# Fitting a helical minibinder to a DUF1307 protein

How can a small helical protein cover a patch of greasy side chains while accommodating the charged and polar groups around it? That is the problem posed by this site on a DUF1307 domain-containing protein from Breznakia, where strands, helices and loops all contribute to the surface.

Target sequence: MKKTIIGLLLCLILVGCSGSSNKTVCTFSKGSDSYEITITEDREKIGHVNYTITSVDEQYKDLKEDDVKSFETLMQQQVDGKKGIEIEVDAKDDALSITFKLDIQKLDTIPDVLLNSGKSLDELKVMTVKDFKKTLENEGATCK

Starting binder, 78 residues in three helices: SSARERVEIAMKIIQKAMEIVKEIIEELEEEKKKGGDDEEVEEALEAAKSLLNILKIAYLYLDSLLSSISAAIFGSNQ

Computed backbone of the complex, before any changes:
Amino acid sequence: MKKTIIGLLLCLILVGCSGSSNKTVCTFSKGSDSYEITITEDREKIGHVNYTITSVDEQYKDLKEDDVKSFETLMQQQVDGKKGIEIEVDAKDDALSITFKLDIQKLDTIPDVLLNSGKSLDELKVMTVKDFKKTLENEGATCK
Amino acid sequence: SSARERVEIAMKIIQKAMEIVKEIIEELEEEKKKGGDDEEVEEALEAAKSLLNILKIAYLYLDSLLSSISAAIFGSNQ
């Protein structure tokens, strides 16, 4: 009986931890642009946010890899003195993608993609994934 | 006056710059056909094409800042 109760408590703890480690993926499309927002949880709070915009257009066909890499390097230099922010740029075929990788709990400045939030760093760091997901869904995103 | 308005203005400036650079590329390509293998023309053409690529990427970067989903998520409703 006591070992069974301890086992159930351990299972409840593991289920809680497992539930807190899940990824939430939200998508939204506008015209030829698609948005993918991947959110990881840290004890109900936001851990990481990967925000990707992908645009498909003939003008992006045959972008030189050196030019893509030069732009990515320039953007990384703009954030090198800031914690929790990485920027990636990828081009393949006629698709151009820009990804902002945000470690929310490490942030020491508000990232460019969040400038219009009206939220302080402290508010961002206590925001729950549930509230973030709900806000995205209310604005037309599909989250899984 | 707002950050959103300033980004929108920057995007319009970049779009106009892309139009101008495309015209320069067309002129350089025509000059290449007339003059053959002028090294100075080839270097200018390559530089102009690289500038156009950078402007295309910068435009999408600025557009990502104006994303309705990003603005709506974090209280763009002032």
């Amino acid at each position: 009986m006591k070992k069974t109760i301890i086992g159930l408590l351990l299972c409840l703890i593991l289920v809680g931890c497992s539930g807190s480690s899940n990824k939430t993926v939200c998508t939204f499309s506008k015209g030829s642009d698609s948005y993918e927002i991947t959110i990881t949880e840290d004890r109900e709070k936001i851990g990481h946010v990967n925000y990707t915009i992908t645009s498909v257009d003939e003008q992006y066909k045959d972008l030189k890899e050196d030019d893509v890499k030069s732009f990515e390097t320039l953007m990384q230099q703009q954030v090198d003195g800031k914690k929790g922010i990485e920027i990636e740029v990828d081009a393949k075929d006629d698709a151009l993608s820009i990804t902002f990788k945000l470690d929310i709990q490490k942030l020491d400045t508000i990232p460019d993609v969040l400038l219009n939030s009206g939220k302080s760093l402290d508010e961002l760091k206590v925001m729950t994934v549930k509230d973030f997901k709900k806000t995205l869904e209310n604005e037309g995103a599909t989250c899984k | 006056s707002s950050a959103r308005e300033r980004v929108e203005i920057a995007m319009k400036i970049i779009q106009k710059a892309m139009e101008i650079v495309k015209e320069i590329i067309e002129e350089l390509e025509e000059e290449k056909k007339k003059g053959g293998d002028d090294e100075e023309v080839e270097e200018a053409l390559e530089a102009a094409k690289s500038l156009l690529n950078i402007l295309k990427i910068a435009y999408l970067y600025l557009d990502s800042l104006l994303s309705s989903i990003s603005a709506a998520i974090f209280g763009s409703n002032q």

All structures and binding effects here are computed, not measured. Each round alters the parent, meaning the best design so far, and is compared with it. Substitutions are always in the binder.

## 1. Met18Lys

Met18, in the binder's first helix, has no steady contact with the target. What does Met18Lys do?

Predicted binding is stronger, and this variant becomes the parent. Lys18 hydrogen-bonds to target Gln59, probably helping by offering a donor that methionine's side chain lacks.

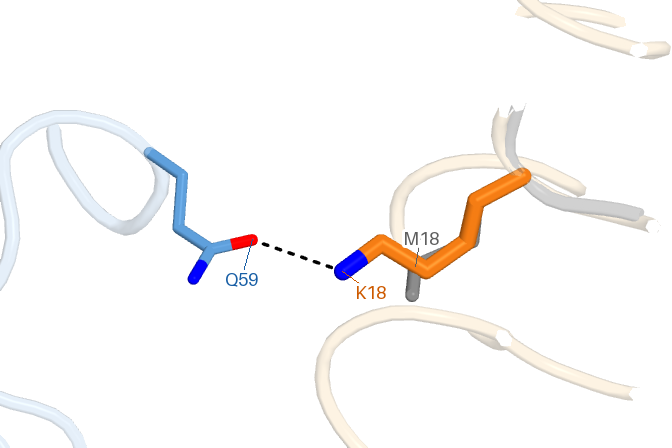
Met18Lys beside target Gln59, with the old side chain gray, the new one orange and target residues blue. These views use one predicted model apiece and draw its polar contacts as dashes; the text follows the consensus of the predictions, so the two can differ.

## 2. Ile57Met + Ser76Met

Ile57, in the second helix, rests against target Val68, Phe71 and Leu96, while loop residue Ser76 has no steady partner. How does Ile57Met + Ser76Met fare?

It is a better predicted binder, and both substitutions are kept. Met57 retains those contacts and adds target Leu63 and Asp67, whereas Met76 only grazes target Asn116. Binder Ala58 and Tyr61 lose some packing. The longer reach at 57 is the likelier benefit, though neither change is tested alone.

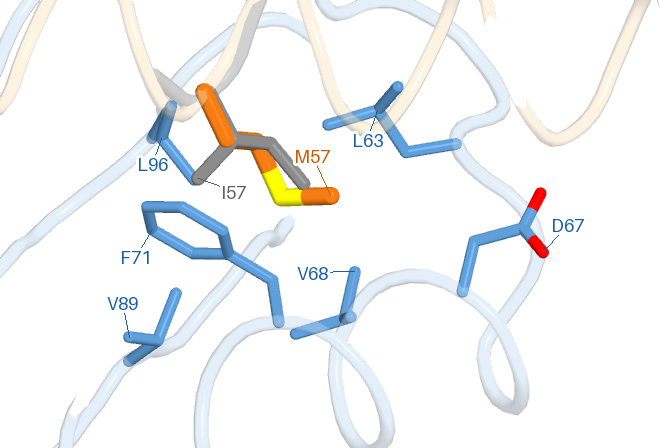
Ile57Met among target Leu63, Asp67, Val68, Phe71 and Leu96.

## 3. Asn53Ser + Ile54Val

In the second helix, Asn53 lies against target Leu63 and Asp67, hydrogen-bonding to the latter, and Ile54 meets target Phe71. What follows from Asn53Ser + Ile54Val?

The pair is predicted to impair binding and is dropped. Ser53 loses the hydrogen bond and the Leu63 contact, Val54 only brushes Phe71, and binder Lys18 lets go of target Gln59. One or both shorter side chains may fall short of their partners.

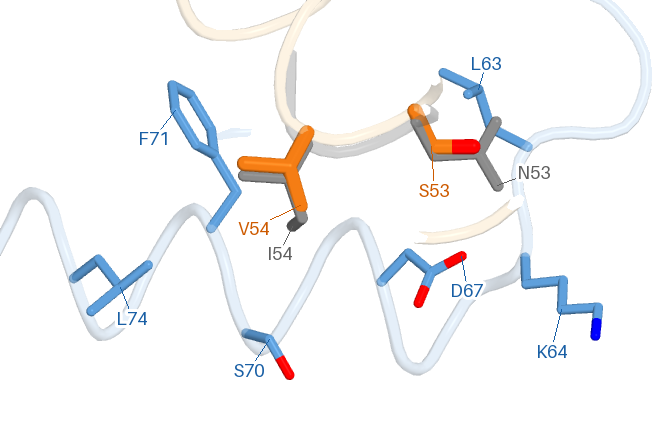
Asn53Ser + Ile54Val near target Leu63, Asp67 and Phe71.

## 4. Met57Ile + Ile73Glu

Met57 spans target Leu63, Asp67, Val68, Phe71 and Leu96. Ile73, in the third helix, sits against target Tyr51, Phe132 and Leu136. What is the effect of Met57Ile + Ile73Glu?

Predicted binding is much weaker, so the parent stays. Ile57 gives up Leu63 and Asp67, and Glu73 leaves its patch, just grazing target Asn116. A carboxylate is costly to bury among hydrophobic groups, which may compound the lost reach at 57.

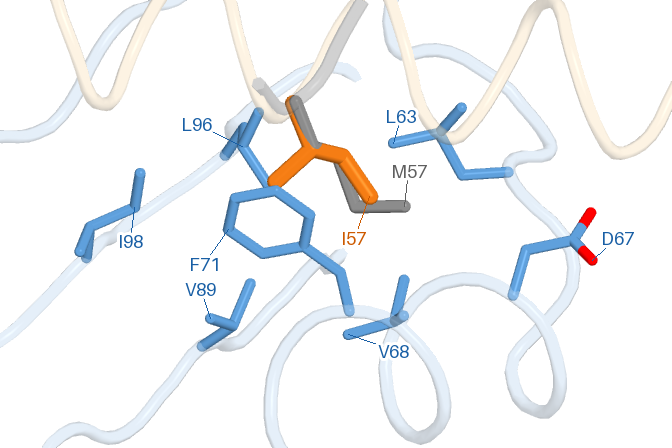
Met57Ile with target Leu63, Asp67, Val68, Phe71 and Leu96.

## 5. Met57Leu + Ser68Pro

Met57 fills that same pocket, and Ser68, at the start of the third helix, skims target Phe28. How does Met57Leu + Ser68Pro compare?

This is a far poorer predicted binder and is discarded. The pose shifts, Leu57 keeps only target Phe71 and Leu96, and Pro68 brushes target Glu139. Hydrogen bonds to target Gln59 and Asp112 disappear. Branched leucine may fit less well than flexible methionine, but proline's share is unresolved here.

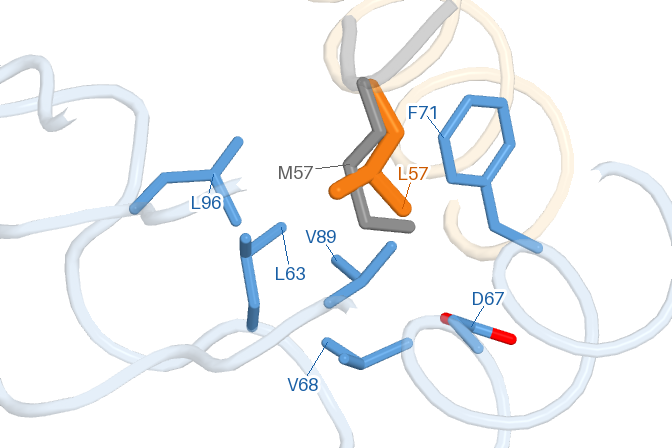
Met57Leu with target Leu63, Asp67, Val68, Phe71 and Leu96.

## 6. Ala72Val

Ala72, in the third helix, contacts target Glu139. What does Ala72Val change?

Predicted binding is about the same, and alanine stays. Val72 meets target Phe28 and Leu136, but binder Ile73 loses Leu136, so the changes may cancel.

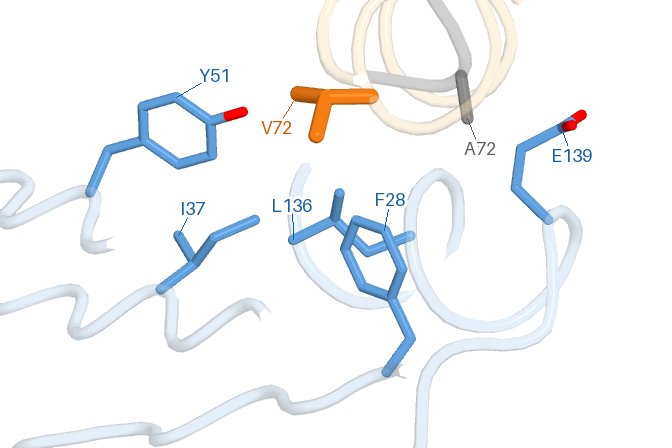
Ala72Val near target Phe28, Leu136 and Glu139.

## 7. Ala3Val + Gly75Gln

Ala3, in the first helix, lightly touches target Leu115 and Asn116, and loop residue Gly75 has no steady contact. Does Ala3Val + Gly75Gln matter?

The pair makes little difference to predicted binding and is not kept. Val3 has no lasting partner and Gln75 only skims target Glu139, suggesting that both side chains are peripheral.

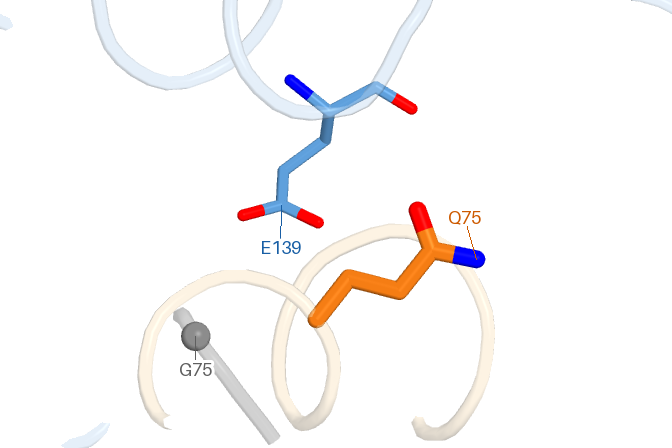
Gly75Gln near target Glu139, with the old binder laid onto the new pose.

## 8. Ile69Pro

Ile69, early in the third helix, lies on target Phe28, Tyr35 and Tyr51. What happens with Ile69Pro?

Predicted binding holds level, and the parent stands. Pro69 keeps Phe28 and Tyr35, though not Tyr51. Proline is often tolerated in a helix's first turn, and its ring probably supplies enough nonpolar surface.

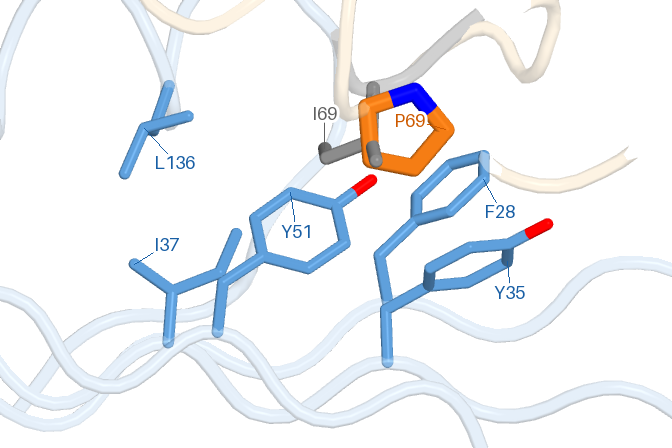
Ile69Pro against target Phe28, Tyr35 and Tyr51.

## 9. Tyr61His + Phe74Gln

Tyr61, in the second helix, contacts target Met75 and Phe100 and hydrogen-bonds to target Asp112. Phe74, in the third, meets target Leu114, Ser117 and Phe132. What comes of Tyr61His + Phe74Gln?

The variant is a poorer predicted binder and is set aside. His61 keeps the packing without the hydrogen bond, while Gln74 has no steady contact. Losing hydrophobic surface at either position could explain the decline.

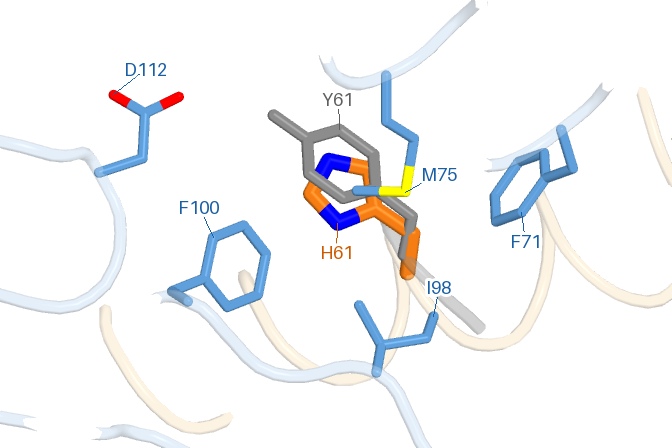
Tyr61His with target Met75, Phe100 and Asp112.

## 10. Ile54Val

Ile54 rests on target Phe71. What does Ile54Val do by itself?

Predicted binding is essentially unchanged, and isoleucine remains. Val54 only brushes target Asp67, Phe71 and Leu74, so close packing here seems dispensable. That points to Asn53Ser as the main liability in round 3.

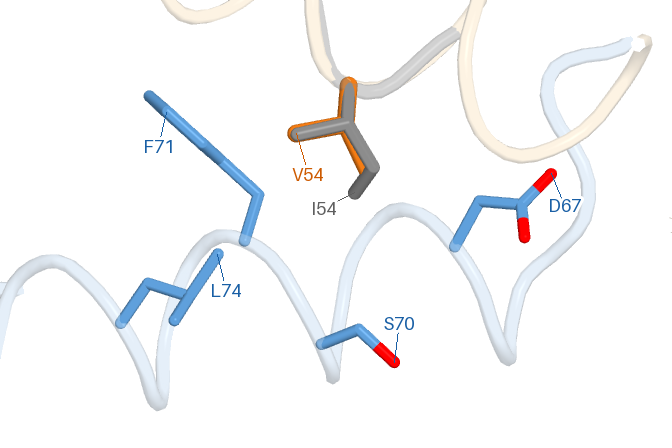
Ile54Val near target Asp67, Phe71 and Leu74.

## 11. Met57Trp + Met76Tyr

Met57 sits in the pocket around target Val68, Phe71 and Leu96, and Met76 grazes target Asn116. How does Met57Trp + Met76Tyr fare?

The pair is predicted to impair binding severely and is rejected. The binder cannot be placed reliably, so its contacts are unknown. Tryptophan may be too bulky for the pocket, although a role for Tyr76 cannot be excluded.

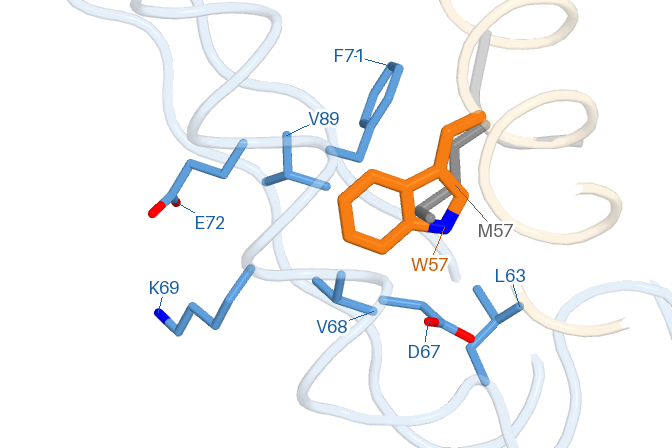
Met57Trp near target Leu63, Val68 and Phe71, with the variant laid onto the earlier design's pose.

## 12. Tyr61Arg + Ala72Val

Tyr61 touches target Met75 and Phe100 and bonds to target Asp112, while Ala72 meets target Glu139. What results from Tyr61Arg + Ala72Val?

Predicted binding is weaker, and neither is kept. Arg61 retains the packing and forms a salt bridge with Asp112, and Val72 meets target Asn116. Since Ala72Val alone is neutral, arginine is the likely cause. The salt bridge may not repay the cost of placing a charge in hydrophobic surroundings.

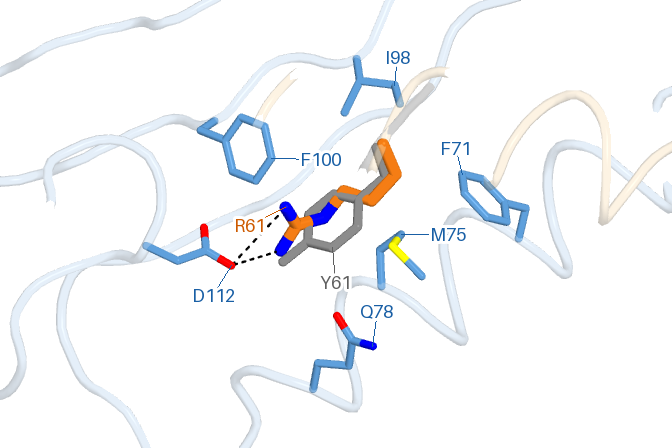
Tyr61Arg with target Met75, Phe100 and Asp112.

## 13. Ser68Glu

Ser68 makes only glancing contact with target Phe28. What does Ser68Glu do?

The variant is a comparable predicted binder, and serine stays. Glu68 has no steady target contact, so its charge probably remains in water.

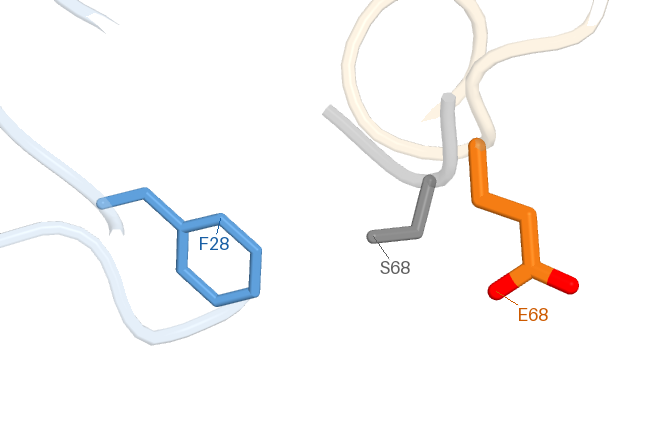
Ser68Glu near target Phe28.

## 14. Ala72Phe

Ala72 lies against target Glu139. What is the effect of Ala72Phe?

Predicted binding hardly moves, and the parent is retained. Phe72 merely skims Glu139, apparently finding no pocket. New contacts from binder Ser68 to target Tyr51 and binder Phe74 to target Met127 bring no evident gain.

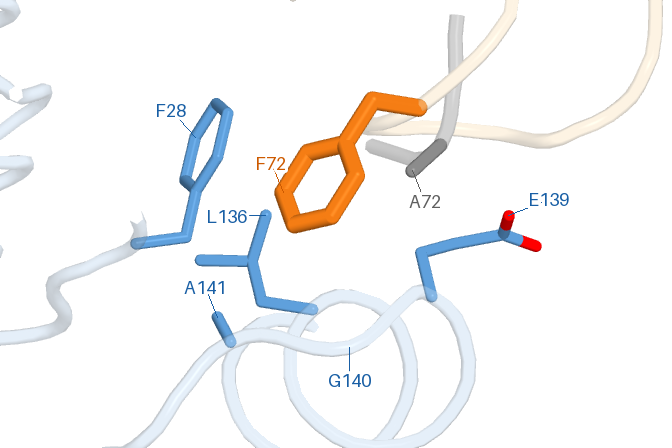
Ala72Phe near target Phe28, Leu136 and Glu139.

## 15. Lys56Arg + Gly75Lys

Lys56, in the second helix, lies along target Gln59 and hydrogen-bonds to its backbone. Gly75 has no steady partner. How does Lys56Arg + Gly75Lys compare?

The pair is predicted to impair binding and is dropped. Arg56 still touches Gln59 but loses the hydrogen bond, and Lys75 finds no partner. Arginine's broader tip may suit that backbone less well, though the two effects are not separated.

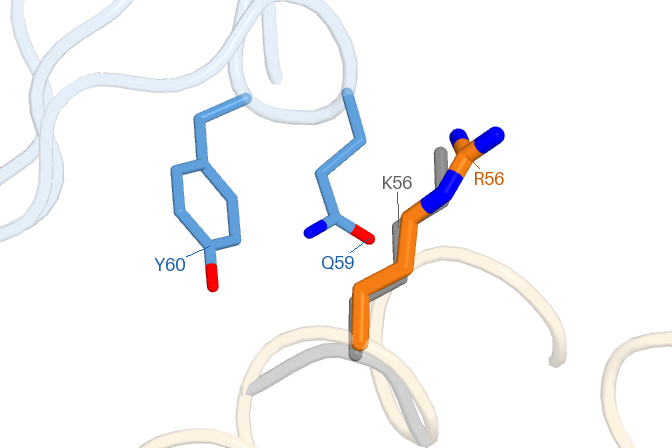
Lys56Arg beside target Gln59 and Tyr60.

## 16. Tyr61Phe + Asp63Lys

Tyr61 contacts target Met75 and Phe100, with its hydrogen bond to target Asp112. Asp63, also in the second helix, sits near the like charge of target Asp33. What does Tyr61Phe + Asp63Lys do?

Predicted binding is stronger, and this becomes the parent. Phe61 gives up the hydrogen bond but adds target Ile98 and Val113, while Lys63 forms a salt bridge with Asp33. Binder Leu65 gains target Leu114 and Leu115. Better hydrophobic packing and repulsion turned to attraction are both plausible causes, and neither is isolated.

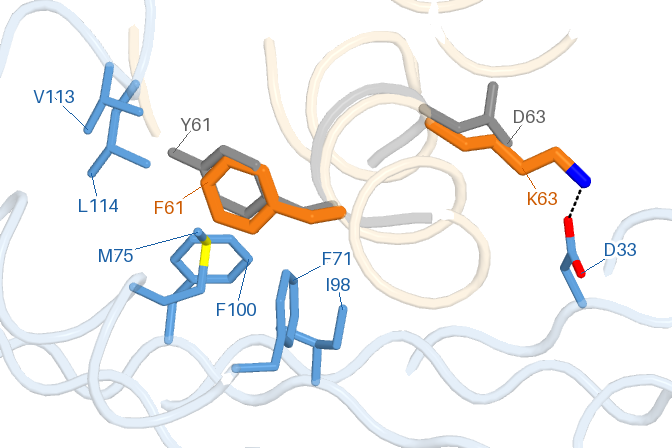
Tyr61Phe + Asp63Lys with target Asp33, Met75, Ile98, Phe100 and Val113.

## 17. Leu66Ile + Ile69Pro

Leu66, ending the second helix, has no steady target contact. Ile69 now lies on target Phe28, Ile37, Tyr51 and Leu136. What follows from Leu66Ile + Ile69Pro?

Predicted binding is similar, so the parent stays. Ile66 also lacks a partner, and Pro69 covers target Phe28 and Tyr35. Binder Ser67 switches its hydrogen bond from target Tyr51 to Tyr35, suggesting that this region can rearrange at little cost.

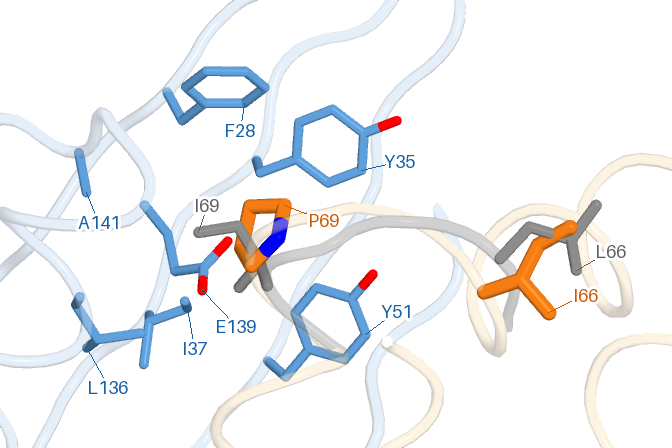
Leu66Ile + Ile69Pro with target Phe28, Tyr35, Ile37, Tyr51 and Leu136.

## 18. Ser68Pro

Ser68 now brushes target Glu139. What does Ser68Pro do alone?

It leaves predicted binding about level and is not adopted. Pro68 settles against Glu139, while binder Phe74 loses target Ile110. Although the parent differs, this tolerance suggests that Met57Leu drives the large loss in round 5.

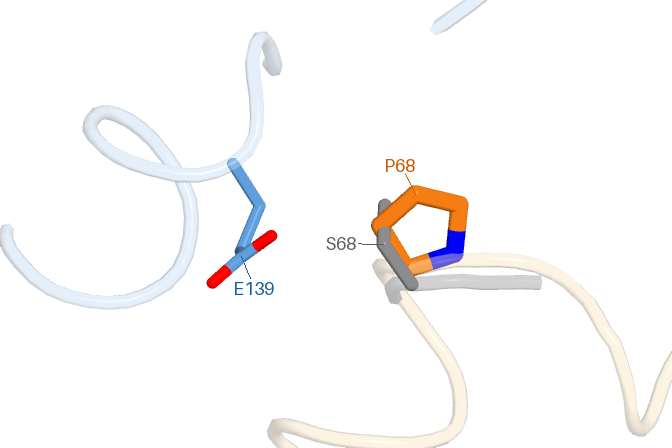
Ser68Pro beside target Glu139.

## What this target wants from a binder

The best design comes from round 16 and carries Met18Lys + Ile57Met + Tyr61Phe + Asp63Lys + Ser76Met. It is a far better predicted binder than the start, with a confidently modelled interface.

Its sequence: SSARERVEIAMKIIQKAKEIVKEIIEELEEEKKKGGDDEEVEEALEAAKSLLNILKMAYLFLKSLLSSISAAIFGMNQ

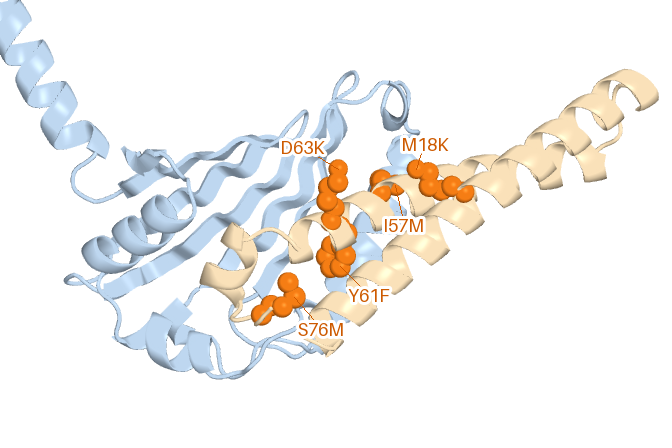
The whole final complex, with the target pale blue, the binder pale orange and side chains that differ from the start as orange spheres.

The predictions favor a hydrophobic core built on the binder's second helix: flexible methionine at 57, reaching from target Leu63 to Leu96, and phenylalanine at 61, against target Met75, Ile98, Phe100 and Val113. Binder Leu60 and Leu65, though never varied, extend this surface. In the third helix, nonpolar side chains at 69, 73 and 74 gather around target Tyr51.

Around that core, the favored design pairs binder Lys18 and Lys56 with target Gln59, binder Asn53 with target Asp67, and binder Lys63 with target Asp33. Binder positions 54, 68 and 72 tolerate the substitutions tried singly, and 69 accepts proline.

The predictions disfavor branched or bulky residues at 57, histidine or arginine at 61, polar replacements at 73 and 74, and losing the hydrogen bonds at 53 and 56. These warnings all come from paired substitutions, so they are firmest where the partner proves neutral alone: Asn53Ser, Met57Leu and Tyr61Arg.